# Reading a minibinder interface on an AlpA family regulator

The binder covers a largely helical surface of an AlpA family transcriptional regulator from Burkholderiaceae, together with the neighbouring strands and loops. This surface is polar and rich in arginine. The binder is a helical miniprotein of 94 residues. All structures and binding outcomes here are computed, and none is measured.

Target sequence: MKQKQKQTENGNASNVGASPIDPVLRRQAVRELLGVANSTLHAWIKSGRFPAPLELGPRVRGWRRSVVENYLANCAKASTTDQ

Starting binder sequence: SSNYERQSKLVDKFMQELERTAKETGSPRLKRLAKRFQFKADDFFDDLLDLVAEAARSKKKRKKLLKKIRKLKRDFFRSMRRHRREHRRILRDQ

This is the structural model for those sequences.
């Protein structure tokens, strides 16, 4: 089995073969993962609470999935550890 | 709060209204309109972040970039007004 890696487990699925990927997620996907509206996400980026997006080129921006997942993991860790 | 924060909340308010009315009516047309506006709003906020970041980095270009930001906002809010008209039309037709 040529497998894959870490991402969500759809993986393999398909195709030609497995590859490890850390895709760039667009703003819509990130807002859905974080559960926030655009104005909240924008304010978080402006204040430094959430990282600014990568700019891969004109009109190509987003965050690597690992960045979003690490943010969420740190939020969960802070909720349980720092208390 | 800044004028930008007030403007961004207007965008969110319209998006919420689109989603609420699509849910309440079950209308496929309202669901499609809401999705189209969501993509347009997302692109707007992405473009705005890029221009604001570039203006912060370059004093030489700041005046020009502020003009681009004003044009981006004007064009987007004109599009939002068209989406609001379409929203009202769909509601009357339903």

In the starting model, binder helix 2 lies across the target's Arg27, Gln28, Arg31, Asn38, His42, Ile45 and Arg61, while helix 1 reaches Ser39 and His42. Mutations always refer to the binder. Each variant is made from, and compared with, the current lead, which at first is the starting design.

## 1. Leu49Asp/Val52Tyr

Both positions lie in binder helix 2. Leu49 rests against the target's His42 and Ile45, while Val52 has no lasting contact.

The pair is predicted to improve binding greatly and becomes the current lead. Asp49 still touches Ile45, and adds a salt bridge to Arg27 and a hydrogen bond to His42. Tyr52 reaches His42 and Lys46, and binder Ser8 now meets Ser39. A carboxylate probably suits these polar neighbours, and a larger side chain spans a gap, but the two contributions cannot be separated.

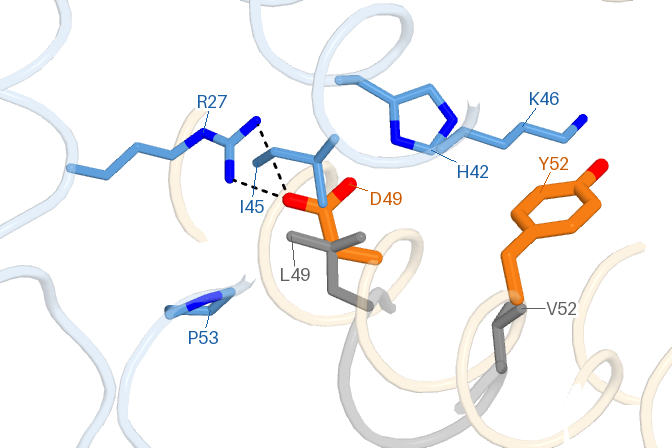
Leu49Asp/Val52Tyr with target Arg27, His42, Ile45, Lys46 and Pro53; close-ups show old side chains in gray, new ones in orange and target residues in blue. Throughout, dashed lines are the polar contacts of just the one model drawn; the text follows the consensus of the predictions, so the two can differ.

## 2. Phe45Trp/Tyr52Phe

Phe45, in binder helix 2, sits against the target's Arg27, Asn38, Ser39 and His42. Tyr52 touches His42 and Lys46.

This variant is predicted to impair binding severely and is dropped. Both new rings keep the same partners, so the contacts do not explain the loss. The bulk of tryptophan or the missing tyrosine hydroxyl could be responsible.

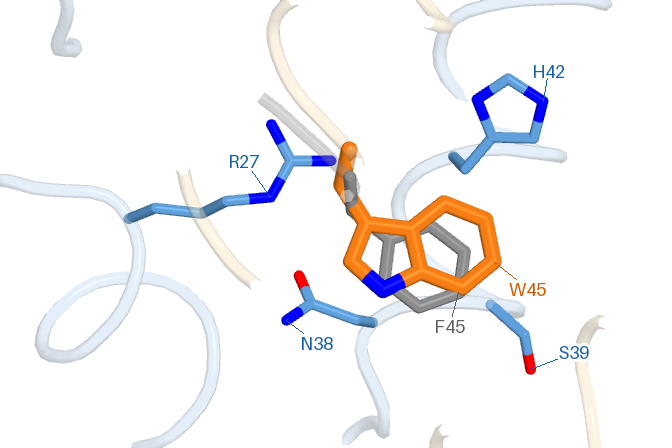
Phe45Trp with target Arg27, Asn38, Ser39 and His42.

## 3. Asp46Ser/Leu48Phe

On binder helix 2, Asp46 forms a salt bridge with the target's Arg27, and Leu48 leans on His42.

The prediction is that binding is badly impaired, so the lead stands. Ser46 only grazes Arg27, while Phe48 stays on His42. Binder Tyr4 loses its hydrogen bond to His42, Asp42 stops packing against Arg27, and Asp50 no longer sits close to the like-charged Glu55. Losing the salt bridge is a plausible cause, although the larger ring may contribute.

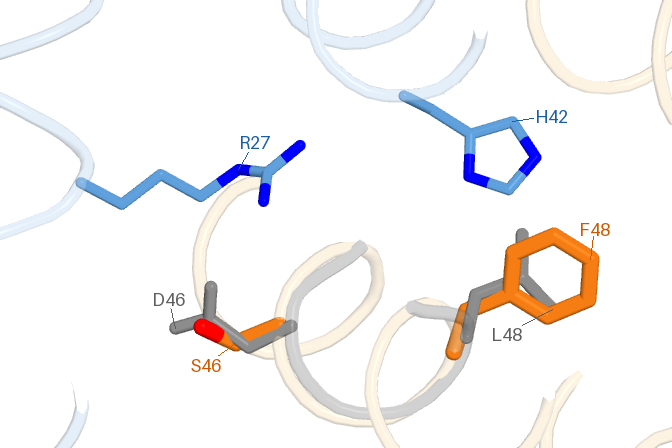
Asp46Ser/Leu48Phe with target Arg27 and His42.

## 4. Asp12Phe/Phe45Tyr

Asp12, in binder helix 1, touches the target's Ala37 and Ser39 and hydrogen-bonds to the Ser39 side chain and backbone. Phe45 lies against Arg27, Asn38, Ser39 and His42.

Together these mutations are predicted to impair binding strongly, and neither is kept. Tyr45 retains its partners, but Phe12 touches only Ala37, and binder Ser8 leaves Ser39. New contacts from binder Asp46 and Asp47 to Arg61 do not compensate. A phenyl ring cannot replace aspartate's hydrogen bonds, which may account for part of the loss.

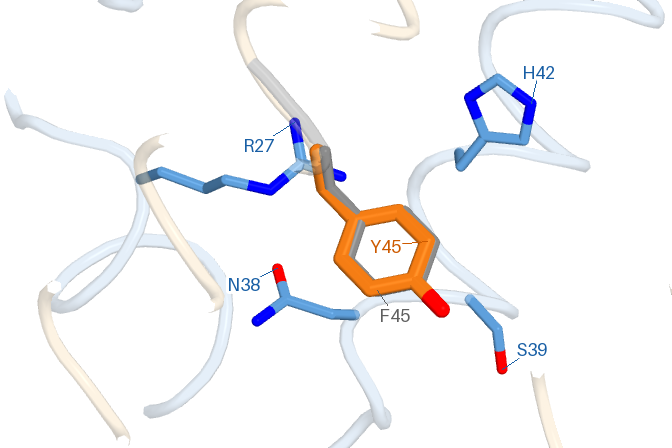
Phe45Tyr with target Arg27, Asn38, Ser39 and His42.

## 5. Phe45Asn

Here binder Phe45 changes alone, replacing the ring that lies among the target's Arg27, Asn38, Ser39 and His42 with an amide.

Predicted binding is greatly impaired, and Phe45 stays. The complex can no longer be modelled reliably, so no new contacts can be assigned. The ring probably supplies a broad packing surface that asparagine lacks, which matters even among polar neighbours.

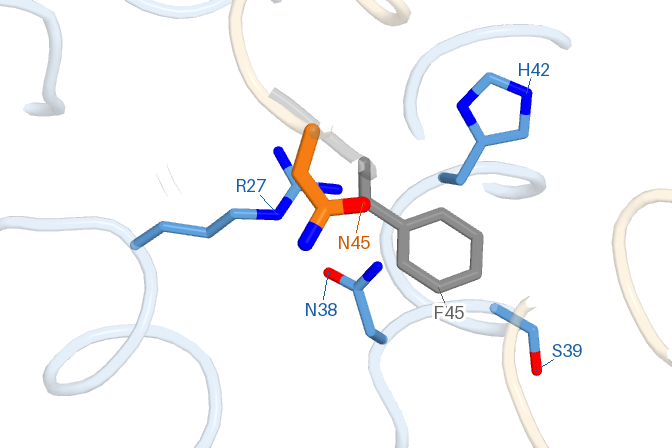
Phe45Asn with target Arg27, Asn38, Ser39 and His42.

## 6. Asp42Leu

Asp42, in binder helix 2, touches the target's Arg27, forms a salt bridge with Arg31 and hydrogen-bonds to Asn38.

Leucine is predicted to impair binding drastically and is discarded. No dependable arrangement of the two chains emerges. Leucine resembles aspartate in shape but offers neither charge nor a hydrogen-bond acceptor, so this site probably depends on the carboxylate.

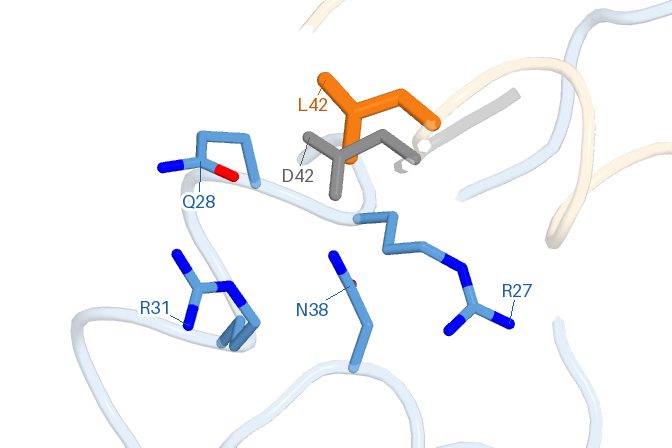
Asp42Leu with target Arg27, Gln28, Arg31 and Asn38.

## 7. Gln38Met

Binder Gln38, one turn earlier in helix 2, rests on the target's Gln28.

This mutation is predicted to impair binding, though more moderately, and the lead is unchanged. Met38 still touches Gln28, so the contacts alone give no explanation. An amide may simply be a better neighbour for another amide than a nonpolar chain is.

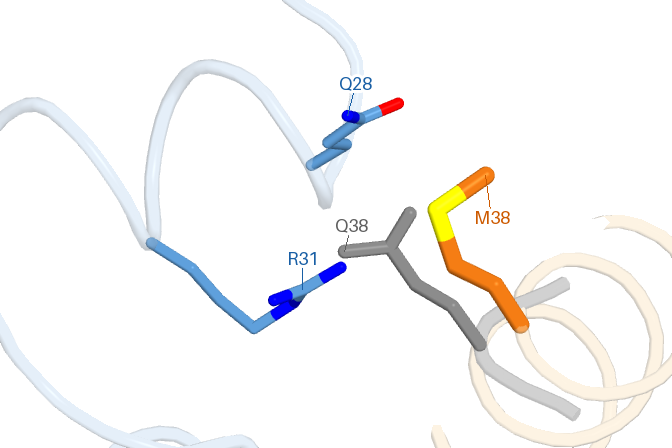
Gln38Met with target Gln28 and Arg31.

## 8. Asp49Leu/Tyr52Met

Binder Asp49 pairs with the target's Arg27, hydrogen-bonds to His42 and touches Ile45. Tyr52 lies against His42 and Lys46.

Binding is predicted to be heavily impaired, so Asp49 and Tyr52 remain. The restored Leu49 packs against His42 and Ile45 without either polar interaction, and Met52 reaches only Lys46. This supports the value of the Asp49 and Tyr52 pair without showing which matters more.

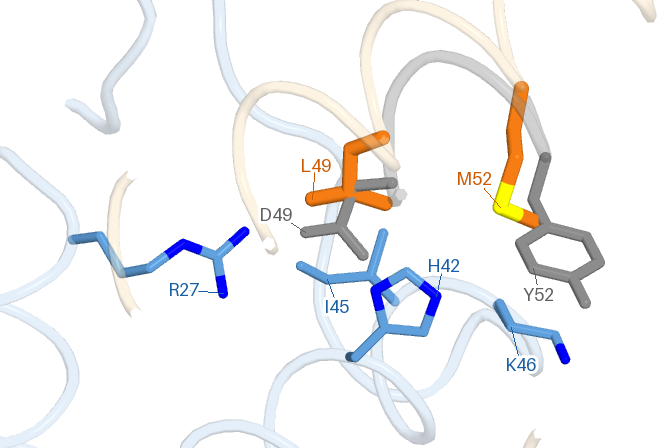
Asp49Leu/Tyr52Met with target Arg27, His42, Ile45 and Lys46.

## 9. Lys73Glu/His87Tyr

Lys73 and His87 belong to binder helix 3, and neither makes a persistent contact with the target.

The variant is predicted to improve binding and takes over as the current lead. The new residues also stay clear of the target, and binder Ser8 loses its contact with Ser39, so the interface does not explain the gain. A less positive binder might suit this basic surface, or the helix itself might be affected.

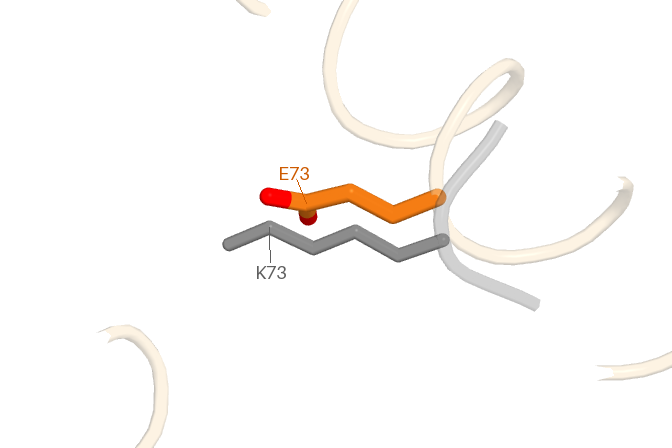
Lys73Glu, with no target residue near enough to be drawn.

## 10. Asp12Asn/Phe45Thr

In the current lead, binder Asp12 touches the target's Ala37 and Ser39, hydrogen-bonding to Ser39 and to the backbone of Asn38 and Ser39. Phe45 covers Asn38, Ser39 and His42.

These mutations are predicted to impair binding sharply and are set aside. The binder's placement becomes uncertain. Since replacing Phe45 alone with asparagine has a similar effect, the loss of the ring may suffice, and Asn12 cannot be judged separately.

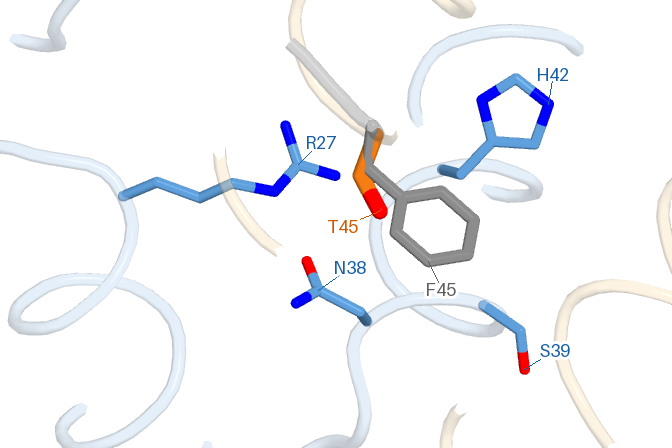
Phe45Thr, superimposed on the current lead's pose, with target Arg27, Asn38, Ser39 and His42.

## 11. Ala41Thr

Ala41, in binder helix 2, just brushes the target's Asn38.

Threonine is predicted to improve binding, and this variant becomes the current lead. Thr41 packs against Asn38, probably filling space that the methyl group of alanine leaves open. The gain comes even though binder Tyr4 loses contact with His42 and Asp12 loses its hydrogen bond to the Asn38 backbone.

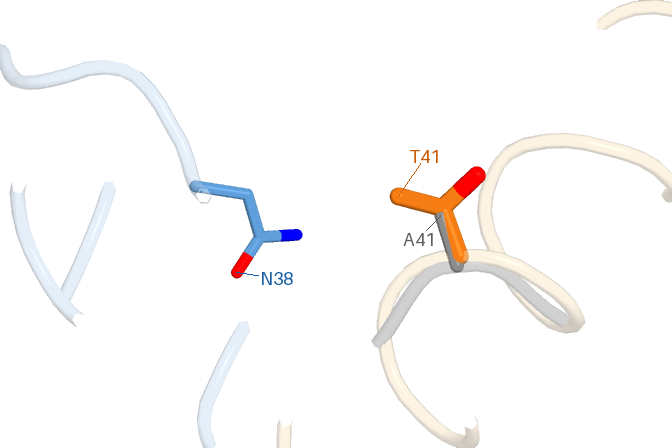
Ala41Thr with target Asn38.

## 12. Gln38Ala/Tyr52Lys

Binder Gln38 now hydrogen-bonds to the target's Gln28 as well as resting on it. Tyr52 covers His42 and Lys46.

Predicted binding is severely impaired, and the lead holds. The model gives no trustworthy complex. Alanine lacks the amide, and lysine would bring positive charge near Lys46, so both ends of the helix 2 contact may suffer.

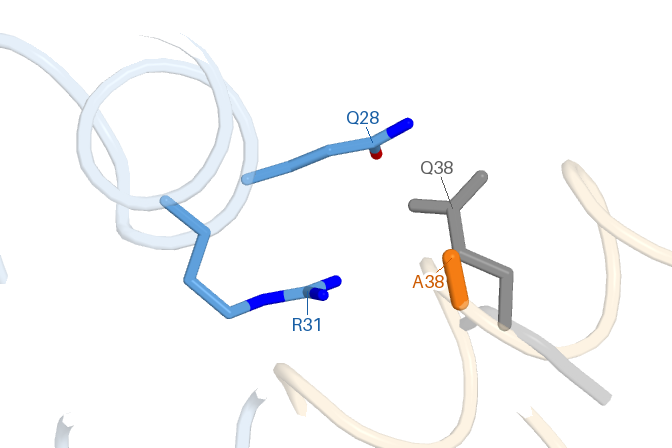
Gln38Ala with target Gln28 and Arg31.

## 13. Asp12Gly/Phe45Glu

Binder Asp12 touches the target's Ala37 and hydrogen-bonds to Ser39, while Phe45 lies over Asn38, Ser39 and His42.

The combination is predicted to impair binding greatly and goes no further. Again the binder has no reliable placement. Glycine removes the hydrogen-bonding side chain and tends to destabilize helices, and glutamate's charge is probably no substitute for the packing of a ring.

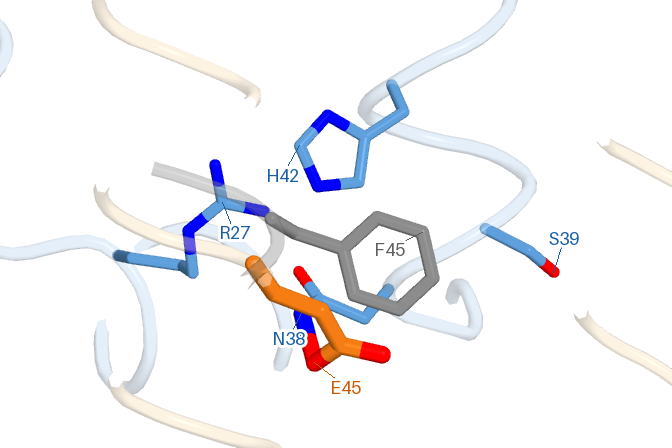
Phe45Glu with target Arg27, Asn38, Ser39 and His42.

## 14. Asp42Gln/Phe45Gln

Binder Asp42 engages the target's Arg27, Arg31 and Asn38. One turn along, Phe45 meets Asn38, Ser39 and His42.

With glutamine at both sites, binding is predicted to be badly impaired, and the variant is dropped. Its binding mode is unresolved. Glutamine can hydrogen-bond but supplies neither charge nor a ring, and the single mutations at these positions suggest that either loss could be enough.

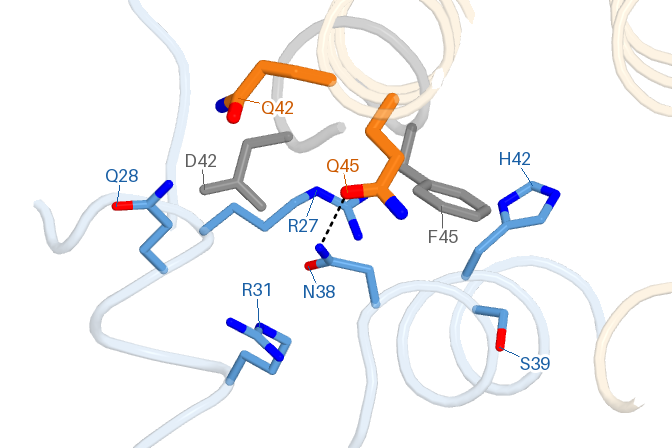
Asp42Gln/Phe45Gln with target Arg27, Gln28, Arg31, Asn38, Ser39 and His42.

## 15. Asp12Pro/Asp47Glu

Binder Asp12 touches the target's Ala37 and hydrogen-bonds to Ser39. Asp47, in helix 2, forms a salt bridge with Arg59 in a target loop.

The pair is predicted to impair binding strongly, leaving the lead in place. Neither new residue holds a contact, and binder Thr41 comes away from Asn38. Proline may distort helix 1 as well as removing the hydrogen bonds. Glu47 keeps the charge but not the salt bridge, perhaps because it is longer or because the binder shifts.

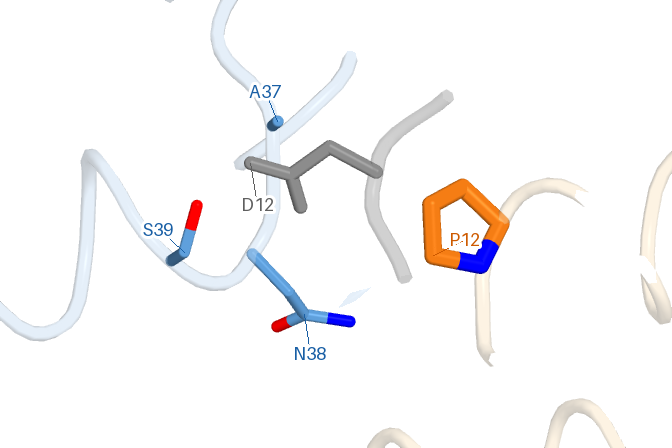
Asp12Pro with target Ala37, Asn38 and Ser39.

## 16. Phe45Met/Tyr52Lys

Binder Phe45 and Tyr52 both touch the target's His42. Phe45 also meets Asn38 and Ser39, and Tyr52 meets Lys46.

This variant is predicted to impair binding greatly and is not kept. Met45 touches Arg27, Asn38 and His42, while Lys52 hardly reaches His42. Binder Tyr4 and Glu5 gain contacts, but Thr41 and Leu48 lose theirs, and Asp12 loses its hydrogen bond to the Ser39 backbone. Flexible chains probably hold this surface less well than the rings, and Lys52 may also be repelled by Lys46.

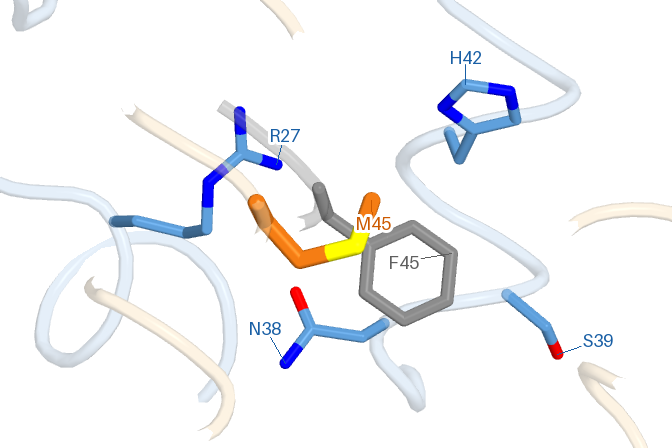
Phe45Met with target Arg27, Asn38, Ser39 and His42.

## What this target wants from a binder

The best design overall is variant 11, which carries Ala41Thr/Leu49Asp/Val52Tyr/Lys73Glu/His87Tyr. It is predicted to bind far better than the starting design, and its interface is modelled with confidence.

Final binder sequence: SSNYERQSKLVDKFMQELERTAKETGSPRLKRLAKRFQFKTDDFFDDLDDLYAEAARSKKKRKKLLKKIRKLERDFFRSMRRHRREYRRILRDQ

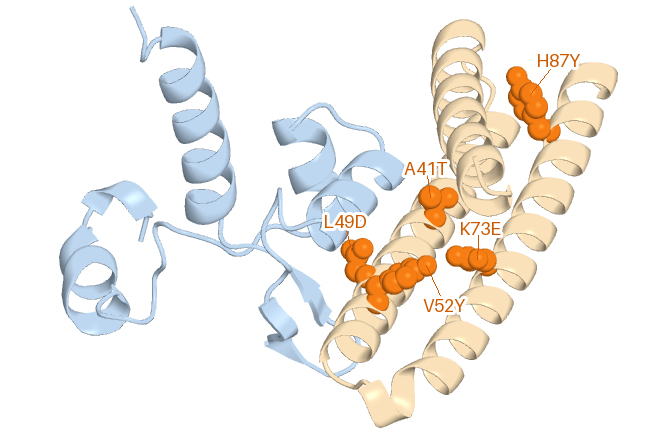
The final complex, with the target in pale blue, the binder in pale orange and side chains that differ from the start as orange spheres.

The predictions favor an acidic helix 2 facing the target's arginines. Binder Asp42 pairs with Arg31, Asp46 and Asp49 with Arg27, Asp47 with Arg59, and Asp50 with Arg61, although Asp50 also lies near the like-charged Glu55. Of these aspartates, only Asp42 is tested alone.

Alongside these charges, the predictions favor phenylalanine at binder position 45 over the target's Asn38, Ser39 and His42, and tyrosine at 52 over His42 and Lys46. They prefer threonine to alanine at 41, against Asn38, and glutamine to methionine at 38, beside Gln28. On helix 1, Asp12 provides hydrogen bonds to Ser39. The evidence for positions 12 and 52 comes only from paired mutations, as does the unexplained benefit in helix 3.

The predictions argue against neutralizing the interface aspartates, placing lysine near the target's Lys46, or replacing Phe45. Even variants with another aromatic residue at 45 fare poorly, though each carries a second mutation.